An isoleucine in a loop marks this site on CLUMA_CG019106, isoform A, from Clunio marinus, and the starting nanobody meets it with three hydrophobic side chains. Every structure and binding effect described here comes from computation, not measurement.

Target sequence: MKSFIFILFVLLHIFNELEAQNCSRGRIPGIINVCRQTGRRNCVGVSSGNTCVNLNGGPFVSGFTSGNFQCTIHSDRGCRGRSERVTRIGSNRFSITPRSFRCPCV

Starting binder: QVQLQESGGGLVQAGGSLRLSCAASERISGNYIVGWFRQGPGKEREFAAAILFIADYKYYADSVKGRFTISRDNDKNTVYLQMNSLKPDDTAVYYCAAVGDFSGGYVTSEKLYDYWGQGTQVTVSS

A model of the two together, with the target as the first chain:
């Protein structure tokens, strides 16, 4: 009895997290601001949702998200290579030169 | 504060077309979402379409998908709703709405939007 209730509760939490990353049903794709200067200056906003998007117009060296959510930047196109998490607090200087990113739905 | 003004409503025969405009008093850019809602006679207000400016993200209610197209003209600070193949059931007051500072949610939810226009009447005759 208690084990089944715990398992169901854990499954419901997992489903909620997966649903939060889904841009279906009018959910809003996540937005990251990528900046051409350190210290989060000279920025443009880009969006992806649950899919990977390649970055054009770089190089981008700093950035932050447009809300209380997380994006991931990647050193290679197609969200391959090294990665770095980007939050609203952001980074004044990325540890990689991003070539692609993913911002799950919010 | 952003002020929104709808225009382009009117009387049209079933099967016809109209283009609604939503002009904003200030520059709409970046993270802005603009949505169209409608309220028919005796009905609750419902979502029709939305556009996120920063990306090519557009979302339509099932009842208008394939007939309505939302678009924007950044130079004119205006969002459009092209309505084709109009039906009598499309008769409503159409409202545009906007939000520029959001953390997440659904474009279909009225509570997402901070700014609302006064509405424009669309009447589709049989």
């Amino acid at each position: 009895m208690k084990s089944f209730i715990f398992i169901l509760f854990v499954l419901l939490h997992i489903f909620n997290e997966l649903e939060a990353q889904n841009c279906s049903r009018g959910r809003i794709p996540g937005i990251i601001n990528v900046c051409r200067q350190t210290g989060r200056r000279n920025c443009v906003g880009v969006s992806s949702g649950n899919t990977c998007v390649n970055l054009n117009g770089g190089p981008f060296v700093s950035g932050f998200t447009s809300g209380n959510f997380q994006c991931t930047i990647h050193s290679d196109r197609g969200c391959r290579g090294r990665s770095e998490r980007v939050t609203r607090i952001g980074s004044n200087r990325f540890s990689i030169t991003p070539r692609s990113f993913r911002c799950p739905c919010v | 504060q952003v002020q929104l003004q709808e225009s382009g409503g009117g009387l049209v025969q079933a099967g016809g077309s109209l283009r609604l405009s939503c002009a904003a008093s200030e520059r709409i850019s970046g993270n802005y979402i603009v949505g169209w809602f409608r309220q028919g006679p005796g009905k609750e207000r419902e979502f029709a379409a939305a556009i996120l400016f920063i990306a090519d993200y557009k979302y339509y209610a099932d009842s208008v998908k394939g007939r309505f197209t939302i678009s924007r003209d950044n130079d004119k600070n205006t969002v459009y709703l092209q309505m084709n193949s109009l039906k009598p059931d499309d008769t409503a007051v159409y409202y545009c709405a906007a939000v520029g500072d959001f953390s997440g949610g659904y474009v279909t939810s009225e509570k997402l939007y901070d700014y609302w226009g006064q509405g424009t009447q669309v009447t589709v005759s049989s």

Numbering runs sequentially along each chain, with no antibody scheme. The isoleucine is target Ile28, in a stretch from Arg25 to Ile31 that the binder reaches with its three binding loops, CDR1, CDR2 and CDR3. Each variant is made from the working design, the best binder so far.

## Positions 33 and 103

Binder Ile33 in CDR1 rests against target Ile28, while binder Ser103 in CDR3 grazes target Phe69 and Val106. What do Ile33Val and Ser103Arg do together?

They are predicted to be highly damaging, and no reliable complex emerges. Valine may leave a gap, or arginine may crowd the interface, but the pair does not separate these effects.

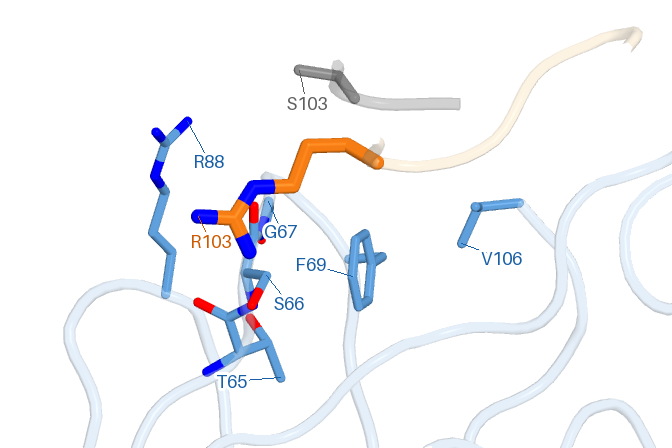
Ser103Arg is overlaid on the earlier pose, with the old side chain gray, the new one orange and target residues, including Phe69, Arg88 and Val106, blue. In every panel, a dashed line is a polar contact in that particular model; some don't hold up in repeat predictions, and the text doesn't count them.

## Positions 106 and 112

In CDR3, binder Tyr106 lies along target Arg25, Gly26 and Arg27, and binder Leu112 touches target Ile28. How does Tyr106Arg with Leu112Met fare?

This variant is predicted to be damaging. Its placement is uncertain, possibly because it brings a positive charge toward two target arginines, though the methionine could also contribute.

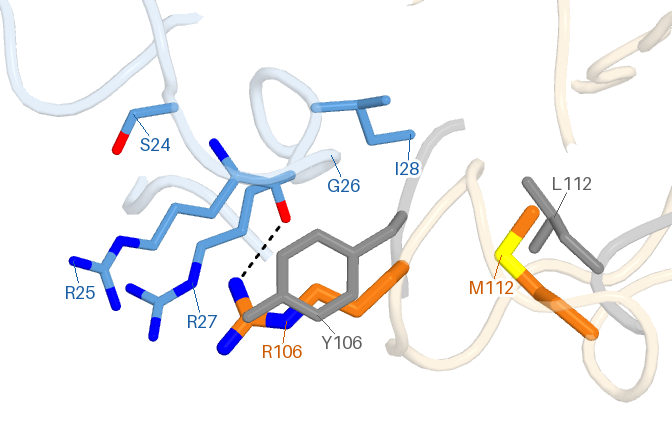
Tyr106Arg and Leu112Met appear with target Ser24 through Ile28.

## Position 106

What if Tyr106Arg is made alone, removing the ring beside target Arg25, Gly26 and Arg27?

It too is predicted to be damaging, with no dependable bound arrangement. The arginine is therefore enough to cause a loss, plausibly through charge repulsion, lost aromatic packing or both.

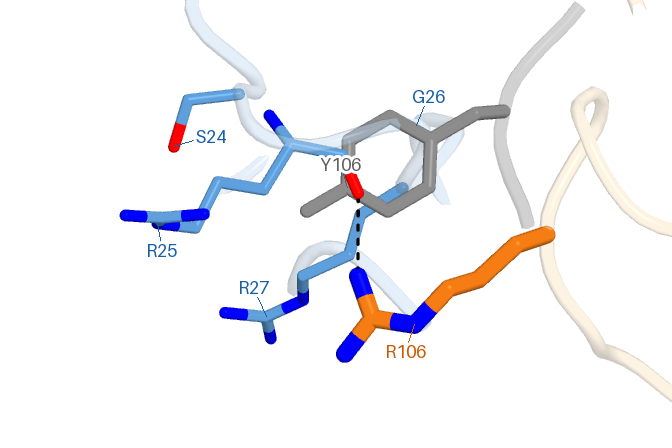
Tyr106Arg is shown beside target Ser24 through Arg27.

## Position 59

Binder Tyr59 in CDR2 leans on target Arg25 and Gly26. What follows from Tyr59Asp?

The replacement is predicted to be severely damaging, and the binder cannot be placed with confidence. An acid near an arginine looks attractive, but short, charged aspartate probably cannot cover the surface that the ring does.

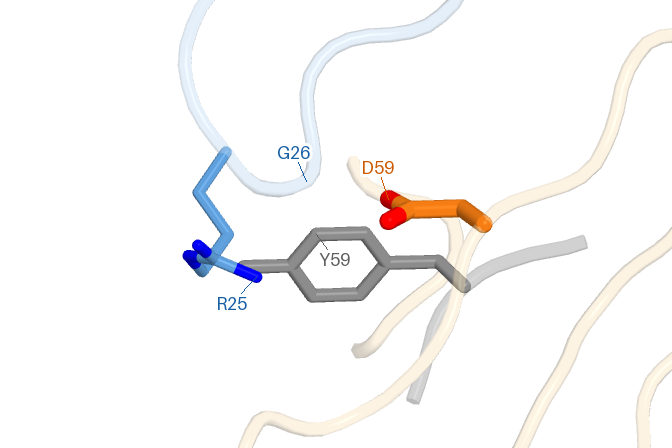
Tyr59Asp is shown with target Arg25 and Gly26.

## Position 33

Binder Ile33 contacts target Ile28. How does Ile33Leu, which rearranges the same atoms, affect the design?

It is predicted to be highly damaging, leaving no convincing complex. Leucine is similarly hydrophobic but branches farther from the backbone, so exact shape seems to matter here.

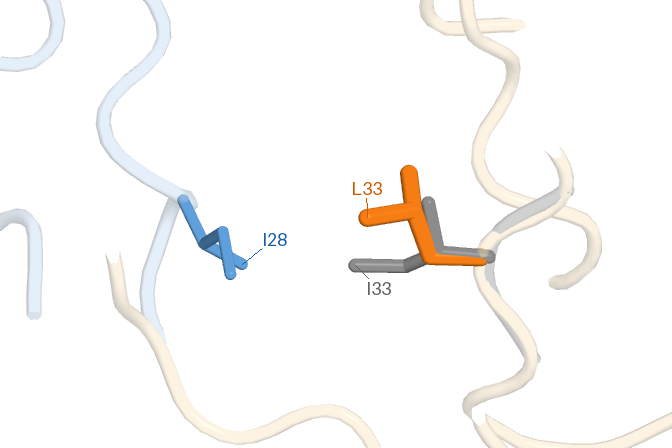
Ile33Leu is overlaid on the earlier pose beside target Ile28.

## Positions 107 and 112

Binder Val107 in CDR3 touches target Gly26, and their backbones share a hydrogen bond. Binder Leu112 meets target Ile28. What happens with Val107Ser and Leu112Val?

The pair is predicted to be strongly damaging, and the binding mode becomes unclear. Both replacements remove nonpolar surface next to the target loop, so either could be responsible.

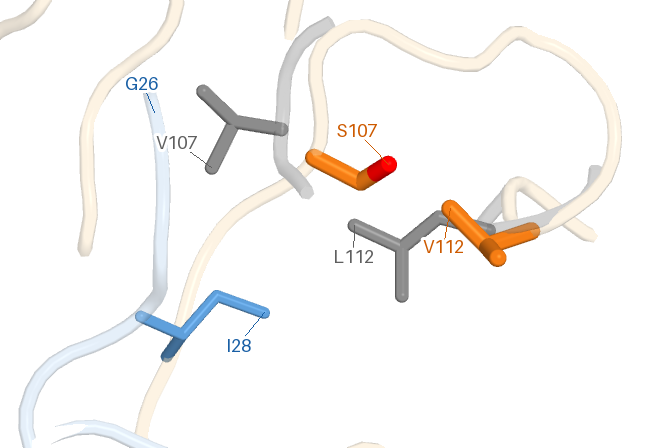
Val107Ser and Leu112Val are overlaid on the earlier pose near target Gly26 and Ile28.

## Position 107

Binder Val107 both touches target Gly26 and bonds to it through the backbone. What does Val107Gly do?

This replacement is predicted to be highly damaging, with no trustworthy placement. Glycine retains the atoms for that bond, so the side chain probably supplies packing or keeps the backbone in a suitable shape.

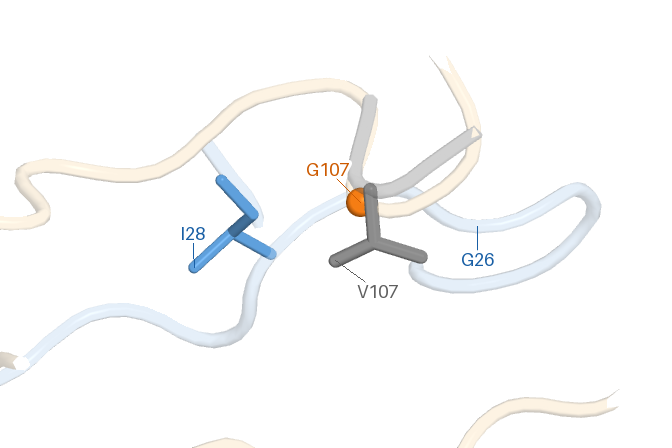
Val107Gly is overlaid on the earlier pose with target Gly26 and Ile28.

## Positions 106 and 110

Binder Tyr106 covers target Arg25 through Arg27, whereas binder Glu110 has no consistent target contact. What comes of Tyr106Phe with Glu110Asp?

Although chemically conservative, the combination is predicted to be severely damaging. No reliable complex is available to explain why. The tyrosine hydroxyl may matter, or glutamate may support the shape of CDR3.

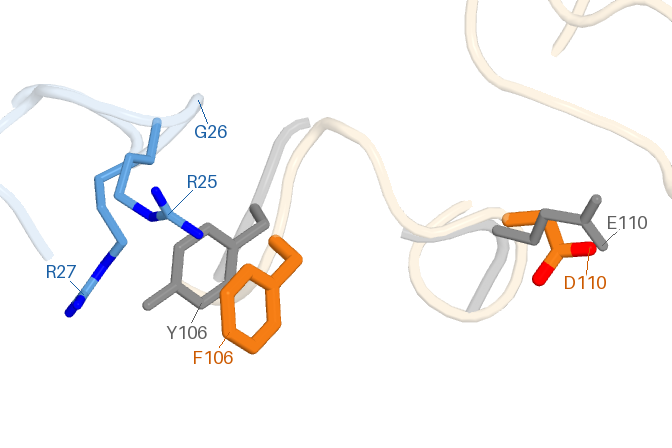
Tyr106Phe and Glu110Asp are overlaid on the earlier pose with target Arg25 through Arg27.

## Position 105

Binder Gly105 in CDR3 forms a hydrogen bond with target Ile28, backbone to backbone. How does Gly105Asn fare?

It is predicted to be damaging, and the bound geometry is uncertain. Such a close approach may depend on glycine's small size or its unusual range of backbone angles.

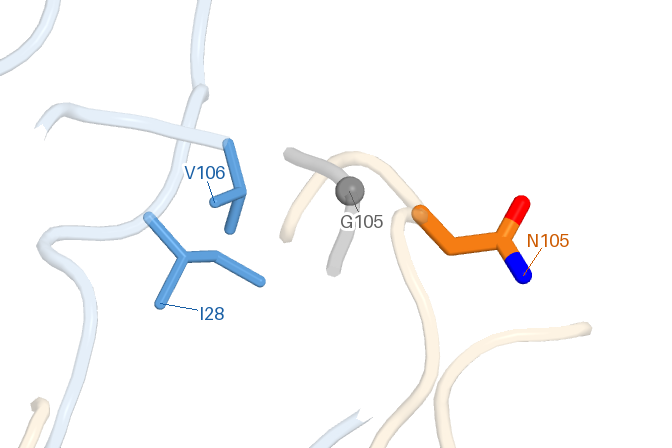
Gly105Asn appears with target Ile28 and Val106.

## Positions 52 and 57

In CDR2, binder Leu52 sits against target Pro29 and Ile31, and binder Tyr57 meets the same proline. What is the effect of Leu52Phe with Tyr57Asp?

The variant is predicted to be strongly damaging and has no clear placement. Phenylalanine may be too bulky, or aspartate may suit the nonpolar proline poorly. The starting binder remains the working design.

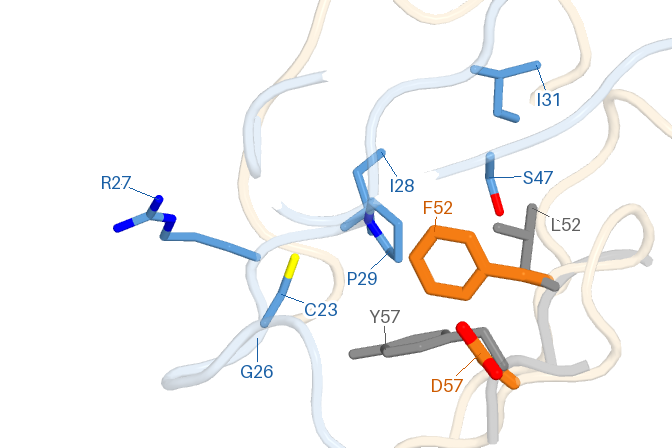
Leu52Phe and Tyr57Asp appear with target residues including Pro29 and Ile31.

## Position 55

Binder Ala55 in CDR2 only brushes target Ser47. What does Ala55Ile do?

It is predicted to be advantageous and enters the working design. The isoleucine now nestles against target Ile31, Gly45 and Val46. Its larger hydrophobic side chain probably covers surface that alanine cannot reach, between the target's loop and a neighbouring strand.

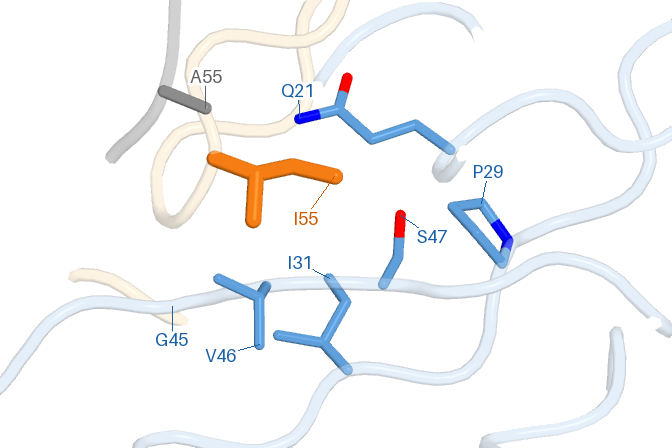
Ala55Ile is shown with target residues including Ile31, Gly45, Val46 and Ser47.

## Positions 102 and 105

Binder Phe102 in CDR3 presses on target Ile28, and binder Gly105 now bonds to the backbones of target Ile28 and Val106. What follows from Phe102Leu with Gly105Asp?

Together they are predicted to be highly damaging. The leucine only skims target Ile28, Ile31, Ser66 and Phe69, while the aspartate grazes target Ile28 and makes neither backbone bond. Looser packing and lost bonds may both contribute.

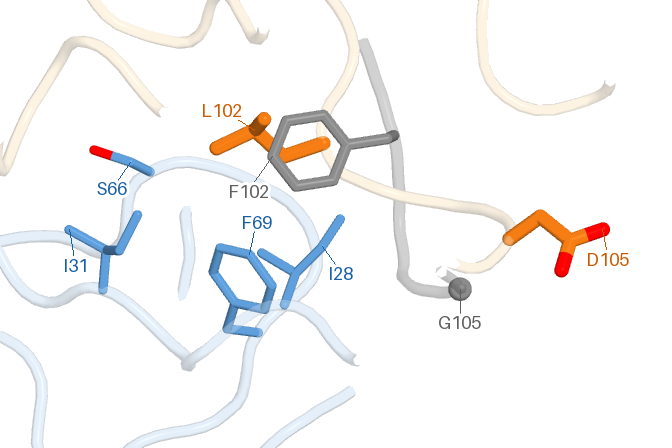
Phe102Leu and Gly105Asp appear with target Ile28, Ile31, Ser66 and Phe69.

## Positions 52 and 101

Binder Leu52 touches target Pro29, and binder Asp101 in CDR3 forms a salt bridge with target Arg88. How does the design respond to Leu52Gly and Asp101Gly?

The pair is predicted to be severely damaging, yielding no dependable complex. It removes a hydrophobic contact and a charge pair while possibly loosening two loops, so no single cause can be assigned.

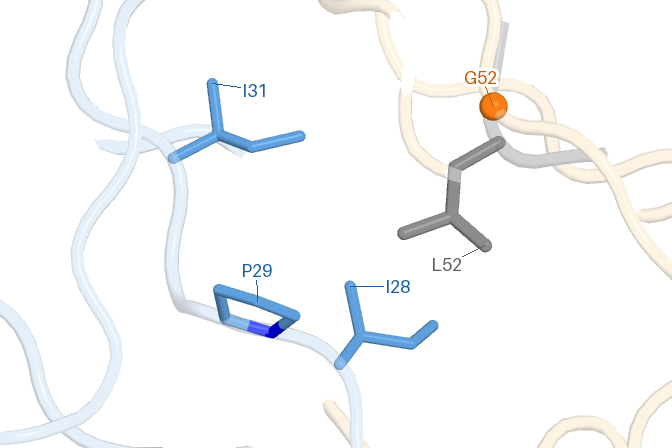
Leu52Gly is shown with target Ile28, Pro29 and Ile31.

## Positions 52 and 107

Binder Leu52 rests on target Pro29, while binder Val107 touches and bonds to target Gly26. What about Leu52Met with Val107Phe?

This variant is predicted to be advantageous, and both replacements are carried forward. Methionine contacts target Pro29 and Ile31. Phenylalanine keeps the backbone bond and spreads across target Gly26, Arg27, Ile28 and Pro29. Broader coverage of the loop is a likely reason, although this pair alone cannot apportion the gain.

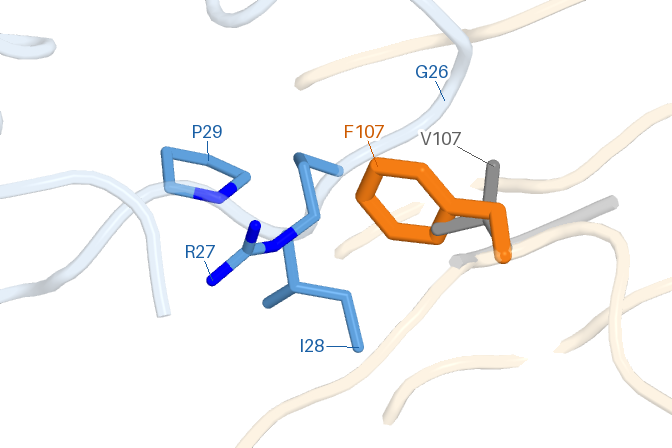
Val107Phe appears beside target Gly26 through Pro29.

## Position 52

Binder Met52 lies against target Pro29 and Ile31. What happens when Met52Leu restores the original residue?

The reversal is predicted to be tolerated, with essentially no change, so the working design keeps methionine. Leucine reaches the same two target residues. The side chains seem interchangeable here, which points to Val107Phe as the source of the preceding gain.

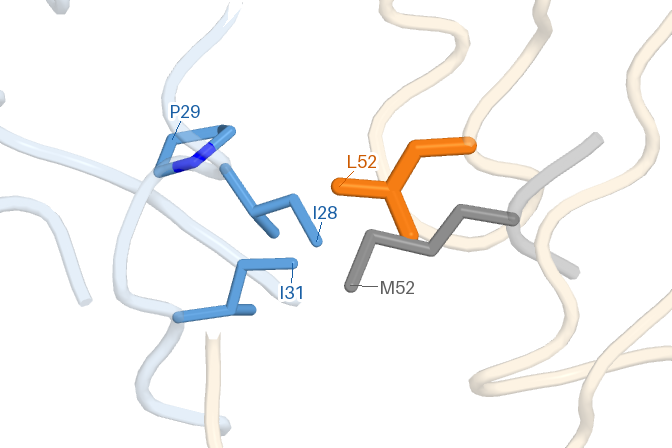
Met52Leu is shown with target Ile28, Pro29 and Ile31.

## Positions 31 and 52

Binder Asn31 in CDR1 touches and hydrogen-bonds to target Ser66, and binder Met52 contacts target Pro29 and Ile31. What do Asn31Phe and Met52Leu do together?

They are predicted to be advantageous, and both join the working design. The phenylalanine makes no lasting target contact, but neighbouring binder Tyr32 now meets target Ile28 and hydrogen-bonds to the backbones of target Pro29 and Ile31. Binder Leu52 touches all three of those residues, while binder Leu112 loses contact with target Ile28.

Since Met52Leu alone is neutral, Asn31Phe probably drives the gain, perhaps by reshaping CDR1 so that the tyrosine can engage.

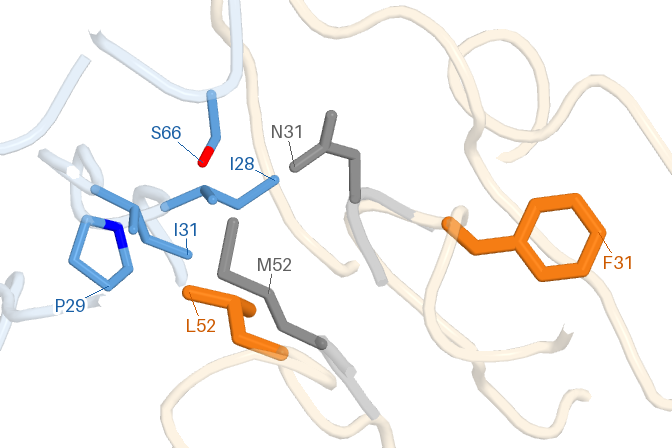
Met52Leu and Asn31Phe appear with target Ile28, Pro29, Ile31 and Ser66.

## Positions 55 and 107

Binder Ile55 meets target Ile31, Gly45 and Val46, and binder Phe107 spans target Gly26 through Pro29. How do Ile55Met and Phe107Met fare?

The combination is predicted to be strongly damaging. Binder Met55 touches target Ile31 and Ser47, while binder Met107 keeps its backbone bond but covers only target Gly26 and Ile28. Binder Ile54 gains contact with target Gly45, and binder Gly105 loses its bond to target Ile28. Flexible methionine may fit less snugly at either position or both.

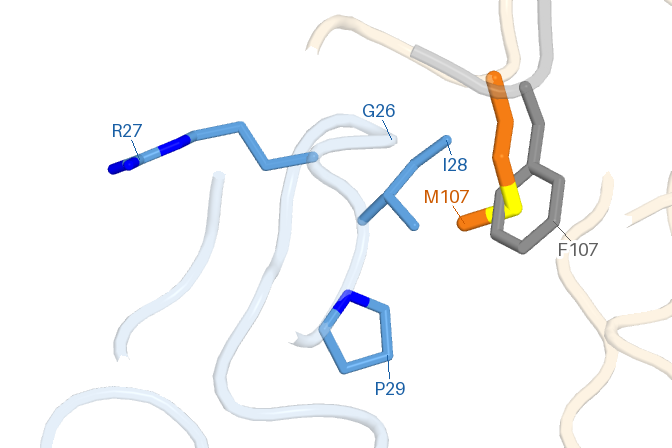
Phe107Met is shown beside target Gly26 through Pro29.

## Position 59 again

Binder Tyr59 now rests on target Gly26 and hydrogen-bonds to its backbone. What is the effect of Tyr59Phe?

It is predicted to be tolerated, making little difference, and the working design keeps tyrosine. The ring still touches target Gly26 without the bond, and binder Tyr57 gains a hydrogen bond to the backbone of target Cys23. Given the result with aspartate, the ring seems more important than the hydroxyl, though the new bond may compensate.

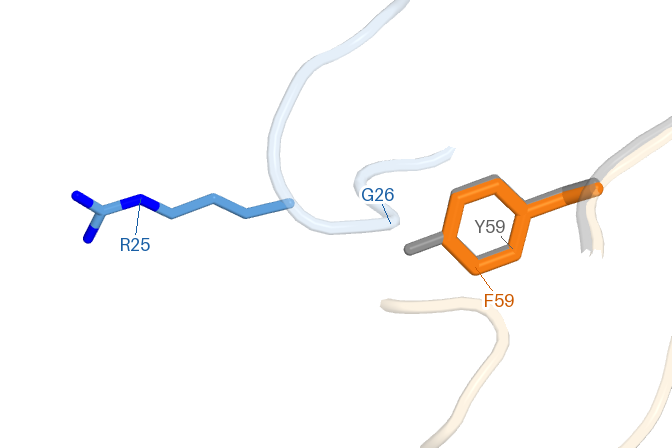
Tyr59Phe appears with target Arg25 and Gly26.

## What the predictions favor

The best design overall carries Asn31Phe, Ala55Ile and Val107Phe. It is predicted to be far better than the start, with moderate confidence in its modelled interface.

Final sequence: QVQLQESGGGLVQAGGSLRLSCAASERISGFYIVGWFRQGPGKEREFAAAILFIIDYKYYADSVKGRFTISRDNDKNTVYLQMNSLKPDDTAVYYCAAVGDFSGGYFTSEKLYDYWGQGTQVTVSS

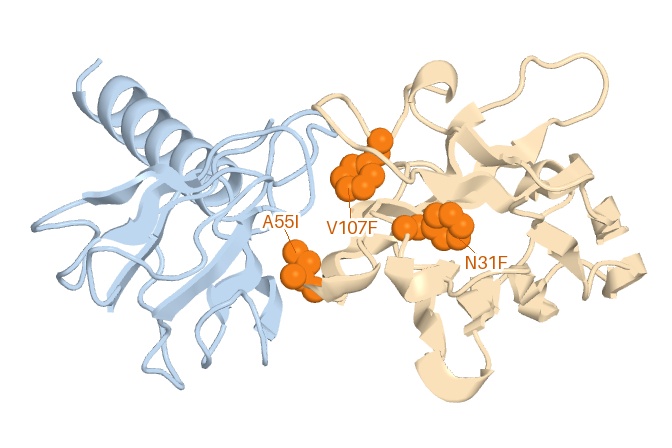
The whole final complex shows the target in pale blue and the binder in pale orange, with the side chains from Asn31Phe, Ala55Ile and Val107Phe as orange spheres.

The predictions favor a binder that wraps target Arg25 through Ile31 in closely fitted side chains while bonding to the loop's backbone. Binder Tyr32, Ile33, Leu52, Phe102 and Phe107 surround target Ile28. Binder Gly105 and Phe107 supply backbone hydrogen bonds, and binder Asp101 pairs with target Arg88. In the final model, binder Phe102 and Ser103 also hydrogen-bond to target Asn68.

On the binder, the preferred choices are isoleucine at 33 and 55, leucine or methionine at 52, an aromatic ring at 59, glycine at 105, tyrosine at 106 and phenylalanine at 107. Phenylalanine at 31 appears to help indirectly.

Single replacements argue against leucine at binder position 33, aspartate at 59, asparagine at 105, arginine at 106 and glycine at 107. Evidence against changing binder Tyr57, Asp101 or Phe102 is less direct because it comes only from pairs. Overall, the predictions favor extending hydrophobic coverage of the target loop, and disfavor trading the rings that line it for charged side chains.